Client: The target is a cyclase from Nocardia, with this sequence: MTTIVHIDDTVRDYDTWKPAFDGLEQYFAEAGARNCRVARFTHNPNRVLVELDFGTVAEAEAFRDGLRKLIDLPATQILLVSHEVSILELVDDRRLTVRASS

The starting minibinder is: SEERRRKRIVRRVLKLLSKINAAKPESLERIAQYFKQIREARNDPERLKRVQRSALEEYAALYEEFREEAEELLRLLD

Predicted structure:
């Protein structure tokens, strides 16, 4: 089972935010995150989506609760305009290929 | 180029400050001010160098586990 913490942030300045975000890698790993994906909106480069994968809903919820404390700190608020978090269950993850025989 | 070098150093400094922020909750207000000052100084090379030096010197003095990285970055600022 994979549970996803989906983070939808607007940041004040991506070039400041991204290195600061990269410094949290150990924090994420110690919280149980198995991997991390970061994407930017193509037409709004200060809006980012972050997805962290966890093995259980309980781990994901504990991370969300800890992240809320981190988000509420002045250091984090300097970097953010807005922050939204959702917890999702991964229900399908398939590699798609073009069939050569069609 | 000197601009590309400054950007590489800024990224490393911001990354280090974020590591400290996550590990040492007592530093959070001070680190928030450094994030703000670095962002504001990004187009003023002399101001940027001064702010980064101040942050690195403070945390090299405060936290042993971050001292070696902070001192390396101080050398790179020169």
């Amino acid at each position: 089972m994979t549970t996803i913490v989906h983070i939808d942030d607007t940041v004040r300045d991506y070039d400041t935010w991204k290195p600061a975000f990269d410094g949290l890698e150990q924090y994420f790993a110690e919280a149980g995150a198995r991997n991390c994906r970061v994407a930017r909106f193509t037409h709004n480069p200060n809006r980012v989506l972050v997805e962290l994968d966890f093995g259980t809903v309980a781990e994901a919820e504990a991370f969300r609760d800890g992240l809320r404390k981190l988000i509420d700190l002045p250091a984090t608020q300097i970097l953010l305009v807005s922050h939204e978090v959702s917890i999702l269950e991964l229900v399908d993850d398939r590699r798609l290929t073009v069939r050569a025989s069609s | 180029s000197e601009e590309r070098r400054r950007k590489r150093i800024v990224r490393r400094v911001l990354k280090l400050l974020s590591k400290i922020n996550a590990a040492k909750p007592e530093s959070l207000e001070r680190i928030a001010q450094y994030f703000k000052q670095i962002r504001e100084a990004r187009n003023d090379p002399e101001r940027l160098k001064r702010v980064q030096r101040s942050a690195l010197e403070e945390y090299a003095a405060l936290y042993e586990e971050f001292r070696e990285e902070a001192e390396e970055l101080l050398r790179l600022l020169d």

Consultant: All the structures and binding effects we discuss are predicted by computer rather than measured in a laboratory.

Client: What does the binder replacement F35D do?

Consultant: Phe35, on the binder's second helix, rests against the target's Ala75 and Leu79. The mutant is predicted to bind far more weakly. No reliable bound arrangement emerges, probably because a small, charged aspartate suits this nonpolar patch poorly.

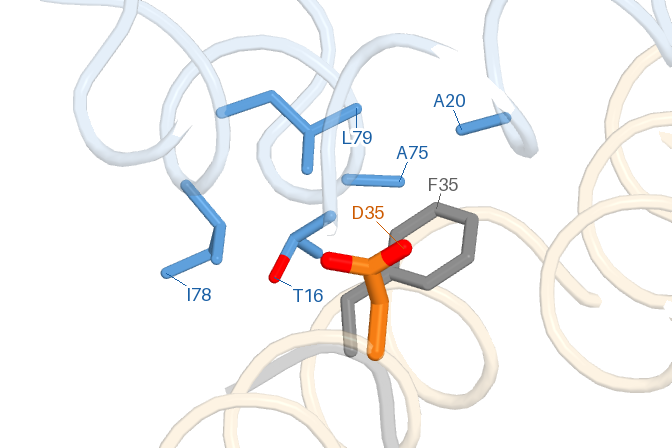
F35D is overlaid on the parent's pose near target Ala75 and Leu79, with the old side chain gray, the new one orange and target residues blue. Here and below, any dashes link polar atoms that lie close in one sampled model; the discussion ignores those that don't recur across predictions.

Client: What about N21E with K36R?

Consultant: Binder Asn21, on the first helix, grazes target Leu70 and Ala75, while binder Lys36, on the second, meets target Ile78. The pair comes out behind in the prediction. Its placement is uncertain; a charge beside nonpolar residues may be unfavorable, but either replacement could be responsible.

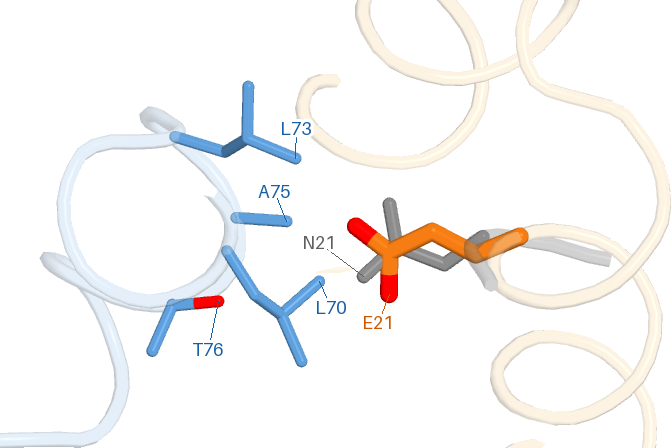
N21E is shown with target Leu70, Leu73, Ala75 and Thr76.

Client: How does A22F fare?

Consultant: Ala22, on the binder's first helix, only just reaches target Leu24 and Tyr27. Predicted binding is much weaker. The mutant has no dependable docking position, which suggests that a bulky, rigid ring does not fit here.

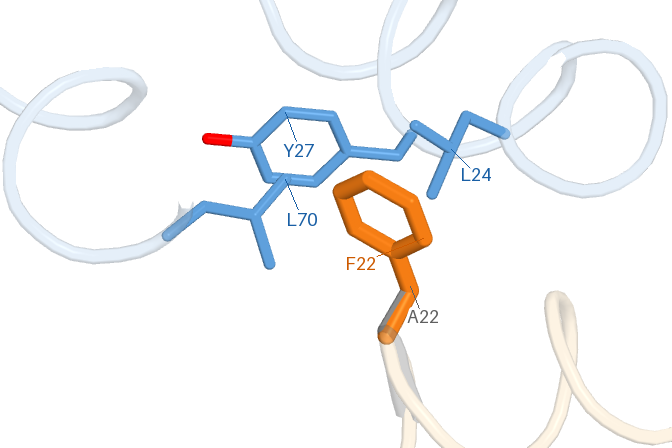
A22F is overlaid on the parent's pose beside target Leu24, Tyr27 and Leu70.

Client: And F35I together with R42D?

Consultant: Binder Phe35 covers target Ala75 and Leu79, whereas Arg42, in a binder loop, has no lasting target contact. This combination is expected to hurt badly. Its contacts are unresolved. Isoleucine may cover the patch poorly, or the charge reversal may be costly; the effects cannot be separated.

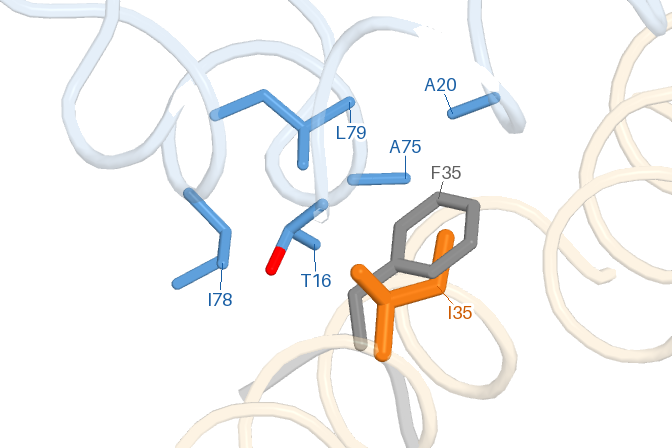
F35I is overlaid on the parent's pose near target Ala75, Ile78 and Leu79.

Client: What happens with K15Q?

Consultant: Lys15, on the binder's first helix, lies against target Asp22. Predicted binding is about the same, so the replacement is not kept. Glutamine touches target Pro19 and Asp22, and binder Ala22 settles against target Tyr27. A positive charge seems dispensable here.

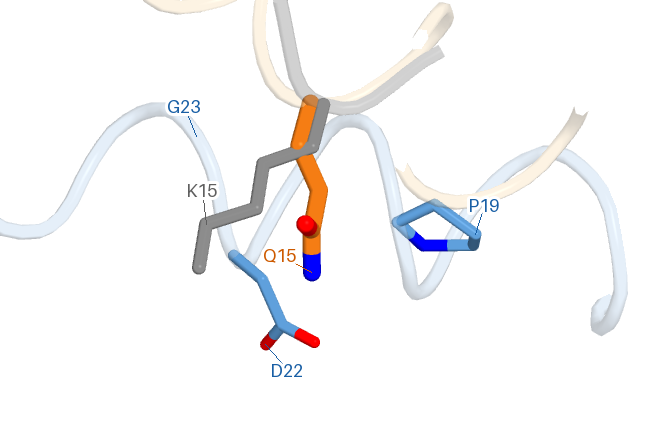
K15Q is shown with target Pro19, Asp22 and Gly23.

Client: And K15I?

Consultant: This replaces the same lysine beside target Asp22. The mutant comes out far behind in the prediction. It lacks a convincing bound position, perhaps because a nonpolar side chain is a poor neighbor for aspartate.

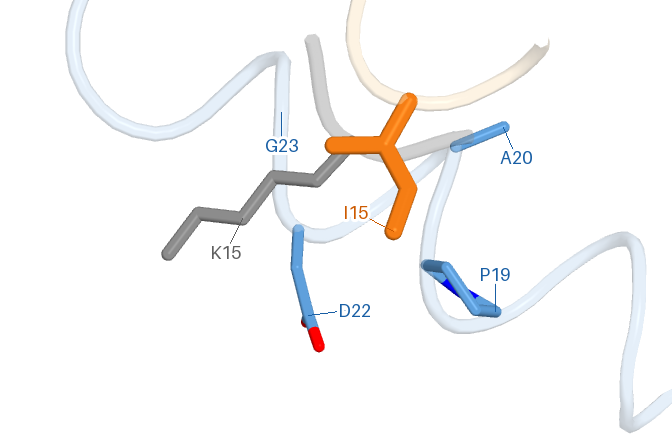
K15I appears beside target Pro19, Ala20, Asp22 and Gly23.

Client: What does A22L do?

Consultant: Binder Ala22, again, only skims target Leu24 and Tyr27. This mutant is predicted to bind much more tightly and becomes the parent sequence. Leucine nestles against both residues, plausibly filling space that alanine leaves empty while fitting more easily than phenylalanine. Elsewhere, binder Glu29 meets target Pro74, and binder Arg39 and Arg42 reach target Asp13, Arg42 through a salt bridge.

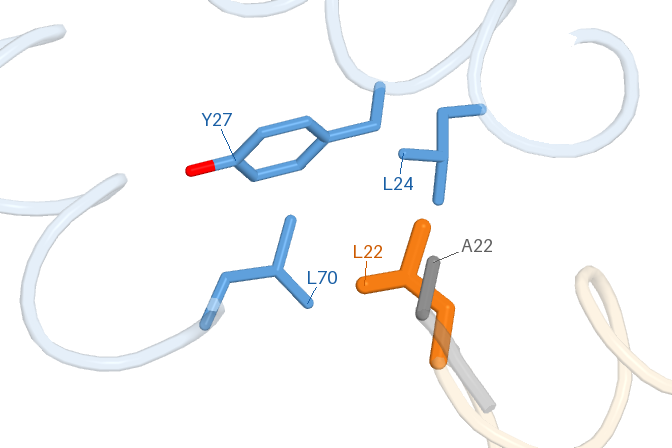
A22L is shown with target Leu24, Tyr27 and Leu70.

Client: How about L14I?

Consultant: Leu14, on the binder's first helix, sits against target Thr16 and Pro19. Predicted binding is far weaker than for the parent sequence. No trustworthy complex emerges. Isoleucine branches closer to the backbone, which may disturb packing in this particular sequence.

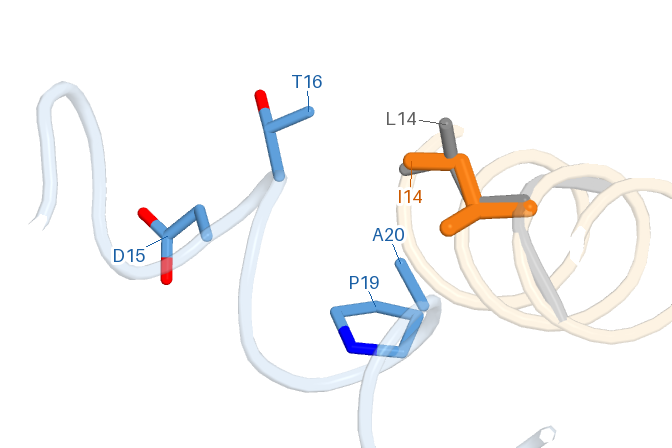
L14I is overlaid on the parent's pose near target Thr16, Pro19 and Ala20.

Client: What about F35M with R39Q?

Consultant: Binder Phe35 now contacts target Ala20, Ala75 and Leu79. Arg39, on the same binder helix, touches target Asp13 and the like-charged Arg12, and hydrogen-bonds to the backbone of target Ile78. The pair comes out level in the prediction and is not kept. Methionine only brushes the ring's partners and target Thr16, while glutamine meets target Asp13 and Thr16. Reduced charge repulsion might offset looser packing.

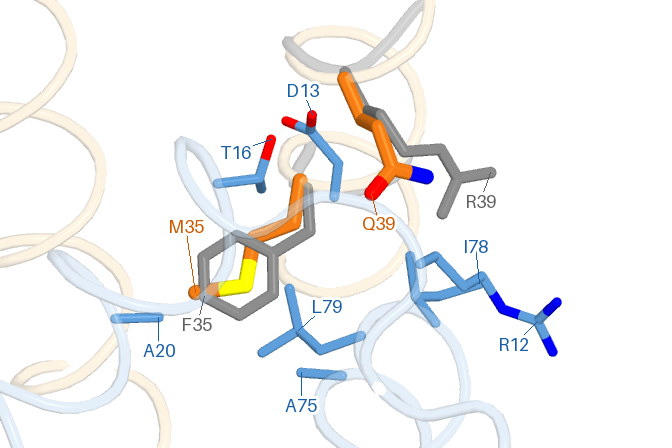
F35M and R39Q appear with target Arg12, Asp13, Thr16, Ala20, Ala75 and Leu79.

Client: How does K15M fare?

Consultant: Binder Lys15 still rests on target Asp22. Methionine is expected to hurt greatly, and the binder's placement becomes uncertain. Since methionine is long and flexible like lysine, the missing polar tip is a likely cause.

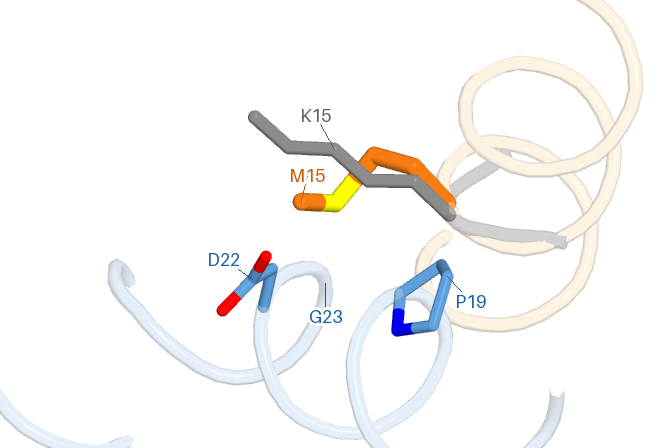
K15M is overlaid on the parent's pose beside target Pro19, Asp22 and Gly23.

Client: And L14T combined with E29I?

Consultant: Binder Leu14 contacts target Thr16 and Pro19, and Glu29, on the binder's second helix, contacts target Pro74. The mutant is predicted to bind much more weakly. Its interface is unresolved. Threonine may supply too little nonpolar surface, though losing the glutamate could also matter.

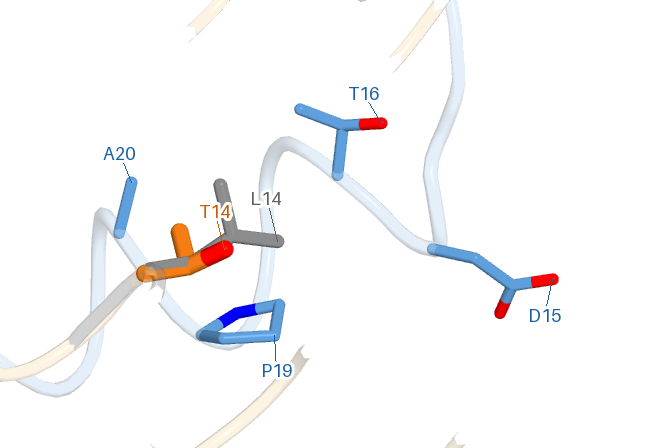
L14T is overlaid on the parent's pose near target Thr16 and Pro19.

Client: What happens with L48I?

Consultant: Leu48, on the binder's third helix, makes no consistent contact with the target. The mutant falls far behind in the prediction, with no reliable docking. The contacts do not explain this result.

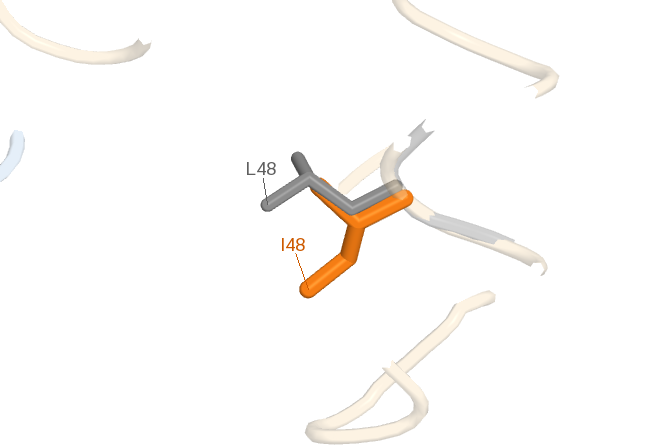
L48I is overlaid on the parent's pose, with no target residue close enough to draw.

Client: What about K15V with N21I?

Consultant: Binder Lys15 meets target Asp22, and binder Asn21 lightly touches target Leu73 and Ala75. Predicted binding is far weaker. No clear bound structure emerges, consistent with the other nonpolar replacements of Lys15, although N21I may contribute.

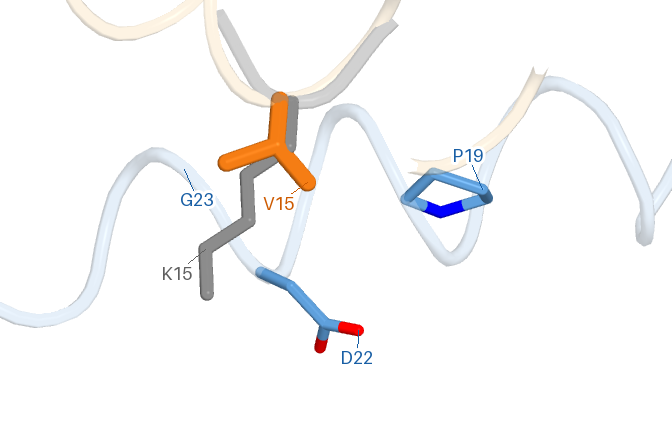
K15V is overlaid on the parent's pose near target Pro19, Asp22 and Gly23.

Client: How does A32L do?

Consultant: Ala32, on the binder's second helix, lies against target Pro74 and Ala75. Leucine is expected to hurt severely. The binder finds no dependable position, possibly because the larger side chain holds the two surfaces apart.

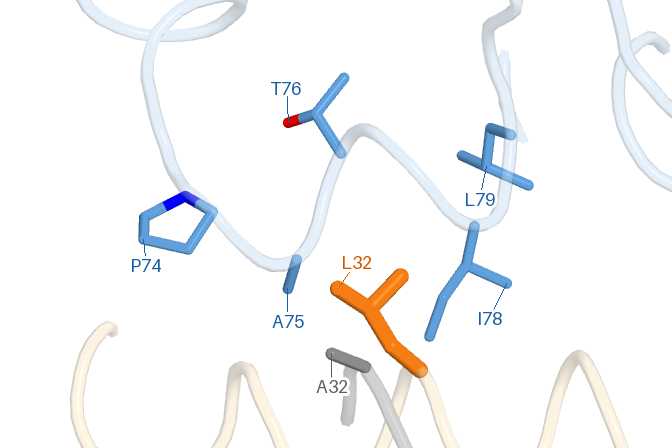
A32L is shown with target Pro74, Ala75 and Ile78.

Client: And L14D?

Consultant: This replaces the binder leucine that covers target Thr16 and Pro19. The mutant is predicted to bind far more weakly. Its contacts cannot be assigned, but burying a charge against proline's nonpolar ring is probably costly.

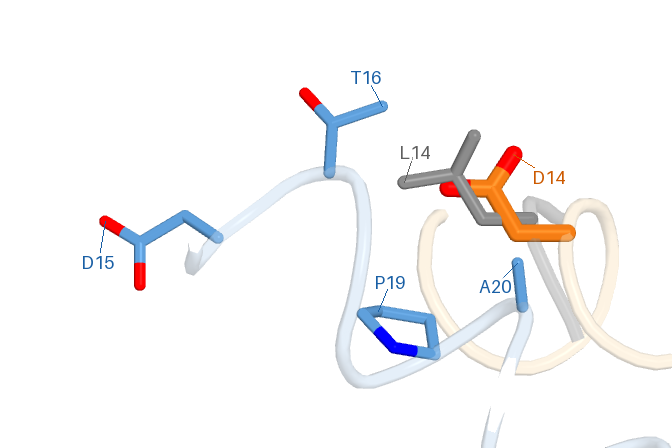
L14D appears beside target Asp15, Thr16, Pro19 and Ala20.

Client: What does L22V do?

Consultant: Binder Leu22 presses against target Leu24 and Tyr27. Valine comes out far behind in the prediction. It keeps only the Leu24 contact, and the links from binder Glu29 to target Pro74 and from binder Arg39 and Arg42 to target Asp13 disappear. Valine seems too short to seat the binder as leucine does.

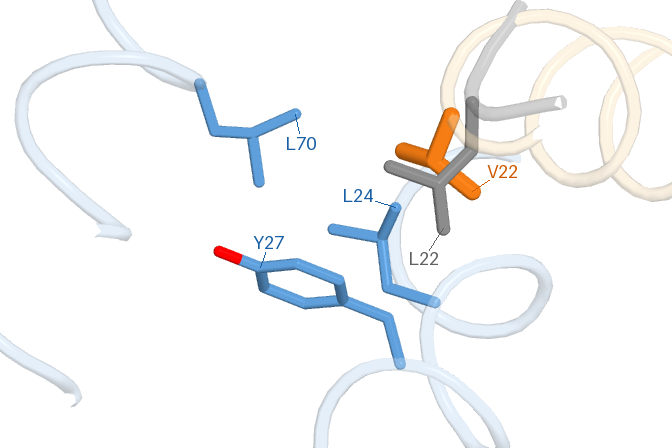
L22V is shown with target Leu24, Tyr27 and Leu70.

Client: How about R39M?

Consultant: Binder Arg39 touches target Arg12 and Asp13 and hydrogen-bonds to the backbone of target Ile78. Predicted binding is stronger, so R39M joins A22L in the parent sequence. Methionine gives up that bond but lies against target Arg12, Asp13 and Thr16. It probably preserves packing while removing repulsion between the two arginines.

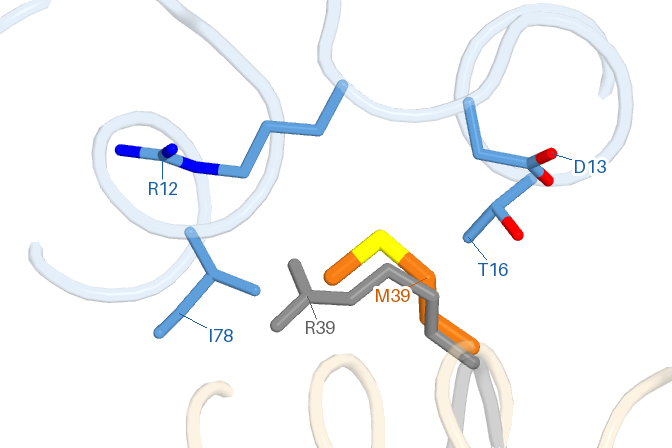
R39M appears with target Arg12, Asp13, Thr16 and Ile78.

Client: What happens with K19R?

Consultant: Lys19, on the binder's first helix, lies over target Gly23. Predicted binding is essentially unchanged, and lysine stays. Arginine makes the same contact, suggesting that either long, positive side chain serves.

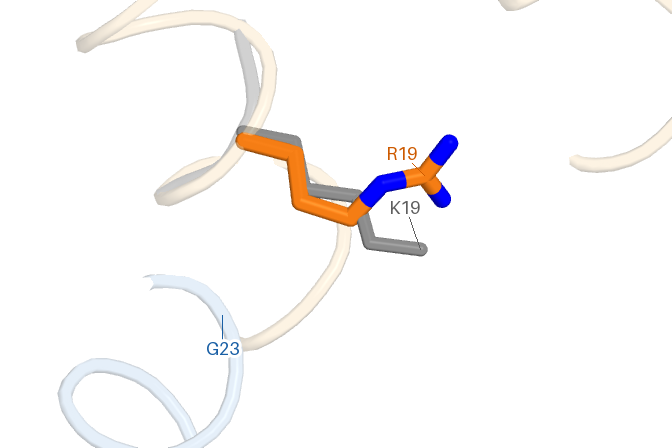
K19R is shown beside target Gly23.

Client: And L14I together with L28S?

Consultant: Binder Leu14 contacts target Thr16 and Pro19, while Leu28, on the binder's second helix, contacts target Leu73. The pair is predicted to bind more tightly, and both replacements are kept. Each retains the old contacts. Isoleucine adds target Ala20, and serine adds target Pro74 and hydrogen-bonds to the backbone of target Ala75 through both its side chain and its own backbone.

Binder Asn21 now rests on target Ala75 and hydrogen-bonds to target Thr76, and binder Leu22 trades target Leu24 for Leu70. Binder Phe35 loses target Ala20, and binder Lys36 loses target Ile78. The small serine may let the binder settle differently and accommodate isoleucine. However, L14I alone comes out far behind in a parent lacking R39M, and L28S never appears alone, so neither can take the credit.

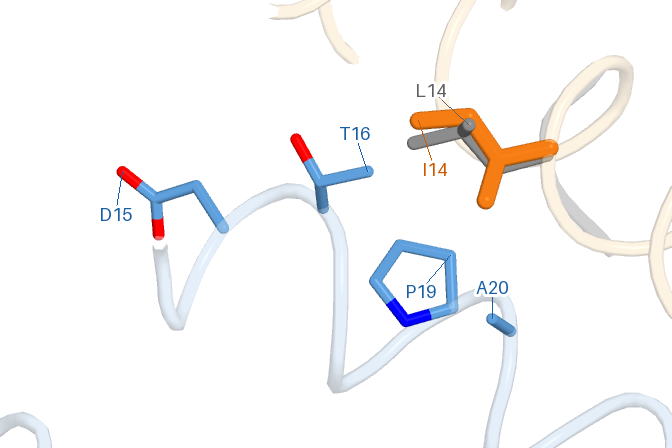
L14I is shown with target Asp15, Thr16, Pro19 and Ala20.

Client: Which design is best overall?

Consultant: The one carrying L14I, A22L, L28S and R39M has a confidently modelled interface and is predicted to bind far more tightly than the start. Its sequence is: SEERRRKRIVRRVIKLLSKINLAKPESSERIAQYFKQIMEARNDPERLKRVQRSALEEYAALYEEFREEAEELLRLLD

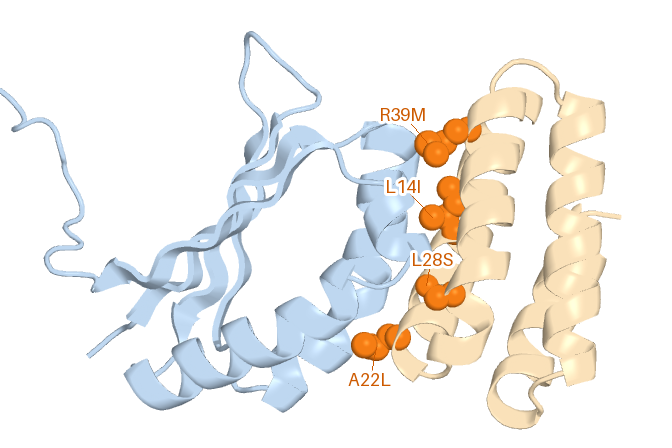
The whole final complex shows the target in pale blue and the binder in pale orange, with side chains that differ from the start as orange spheres.

Client: What does this target want from a binder?

Consultant: On the binder's first helix, the predictions favor leucine at 22, reaching target Tyr27; alanine and valine appear too small and phenylalanine too bulky. They favor a nonpolar residue at binder position 14 against target Thr16 and Pro19, either leucine or, alongside Ser28 and Met39, isoleucine. Binder position 15 does best with lysine or glutamine beside target Asp22, and binder Ser18 and Asn21 supply modelled hydrogen bonds.

On the binder's second helix, they favor a small alanine at 32 against target Pro74 and Ala75, phenylalanine at 35 over target Ala75, Ile78 and Leu79, and uncharged methionine at 39 near target Arg12 and Asp13. In the best design, binder Ser28 bonds to the backbone of target Ala75, and Arg42 in the binder's loop pairs with target Asp13.

The predictions argue against aspartate at binder positions 14 and 35, nonpolar residues at 15 and bulk at 32. They also call for care away from the interface, where even L48I is expected to hurt badly.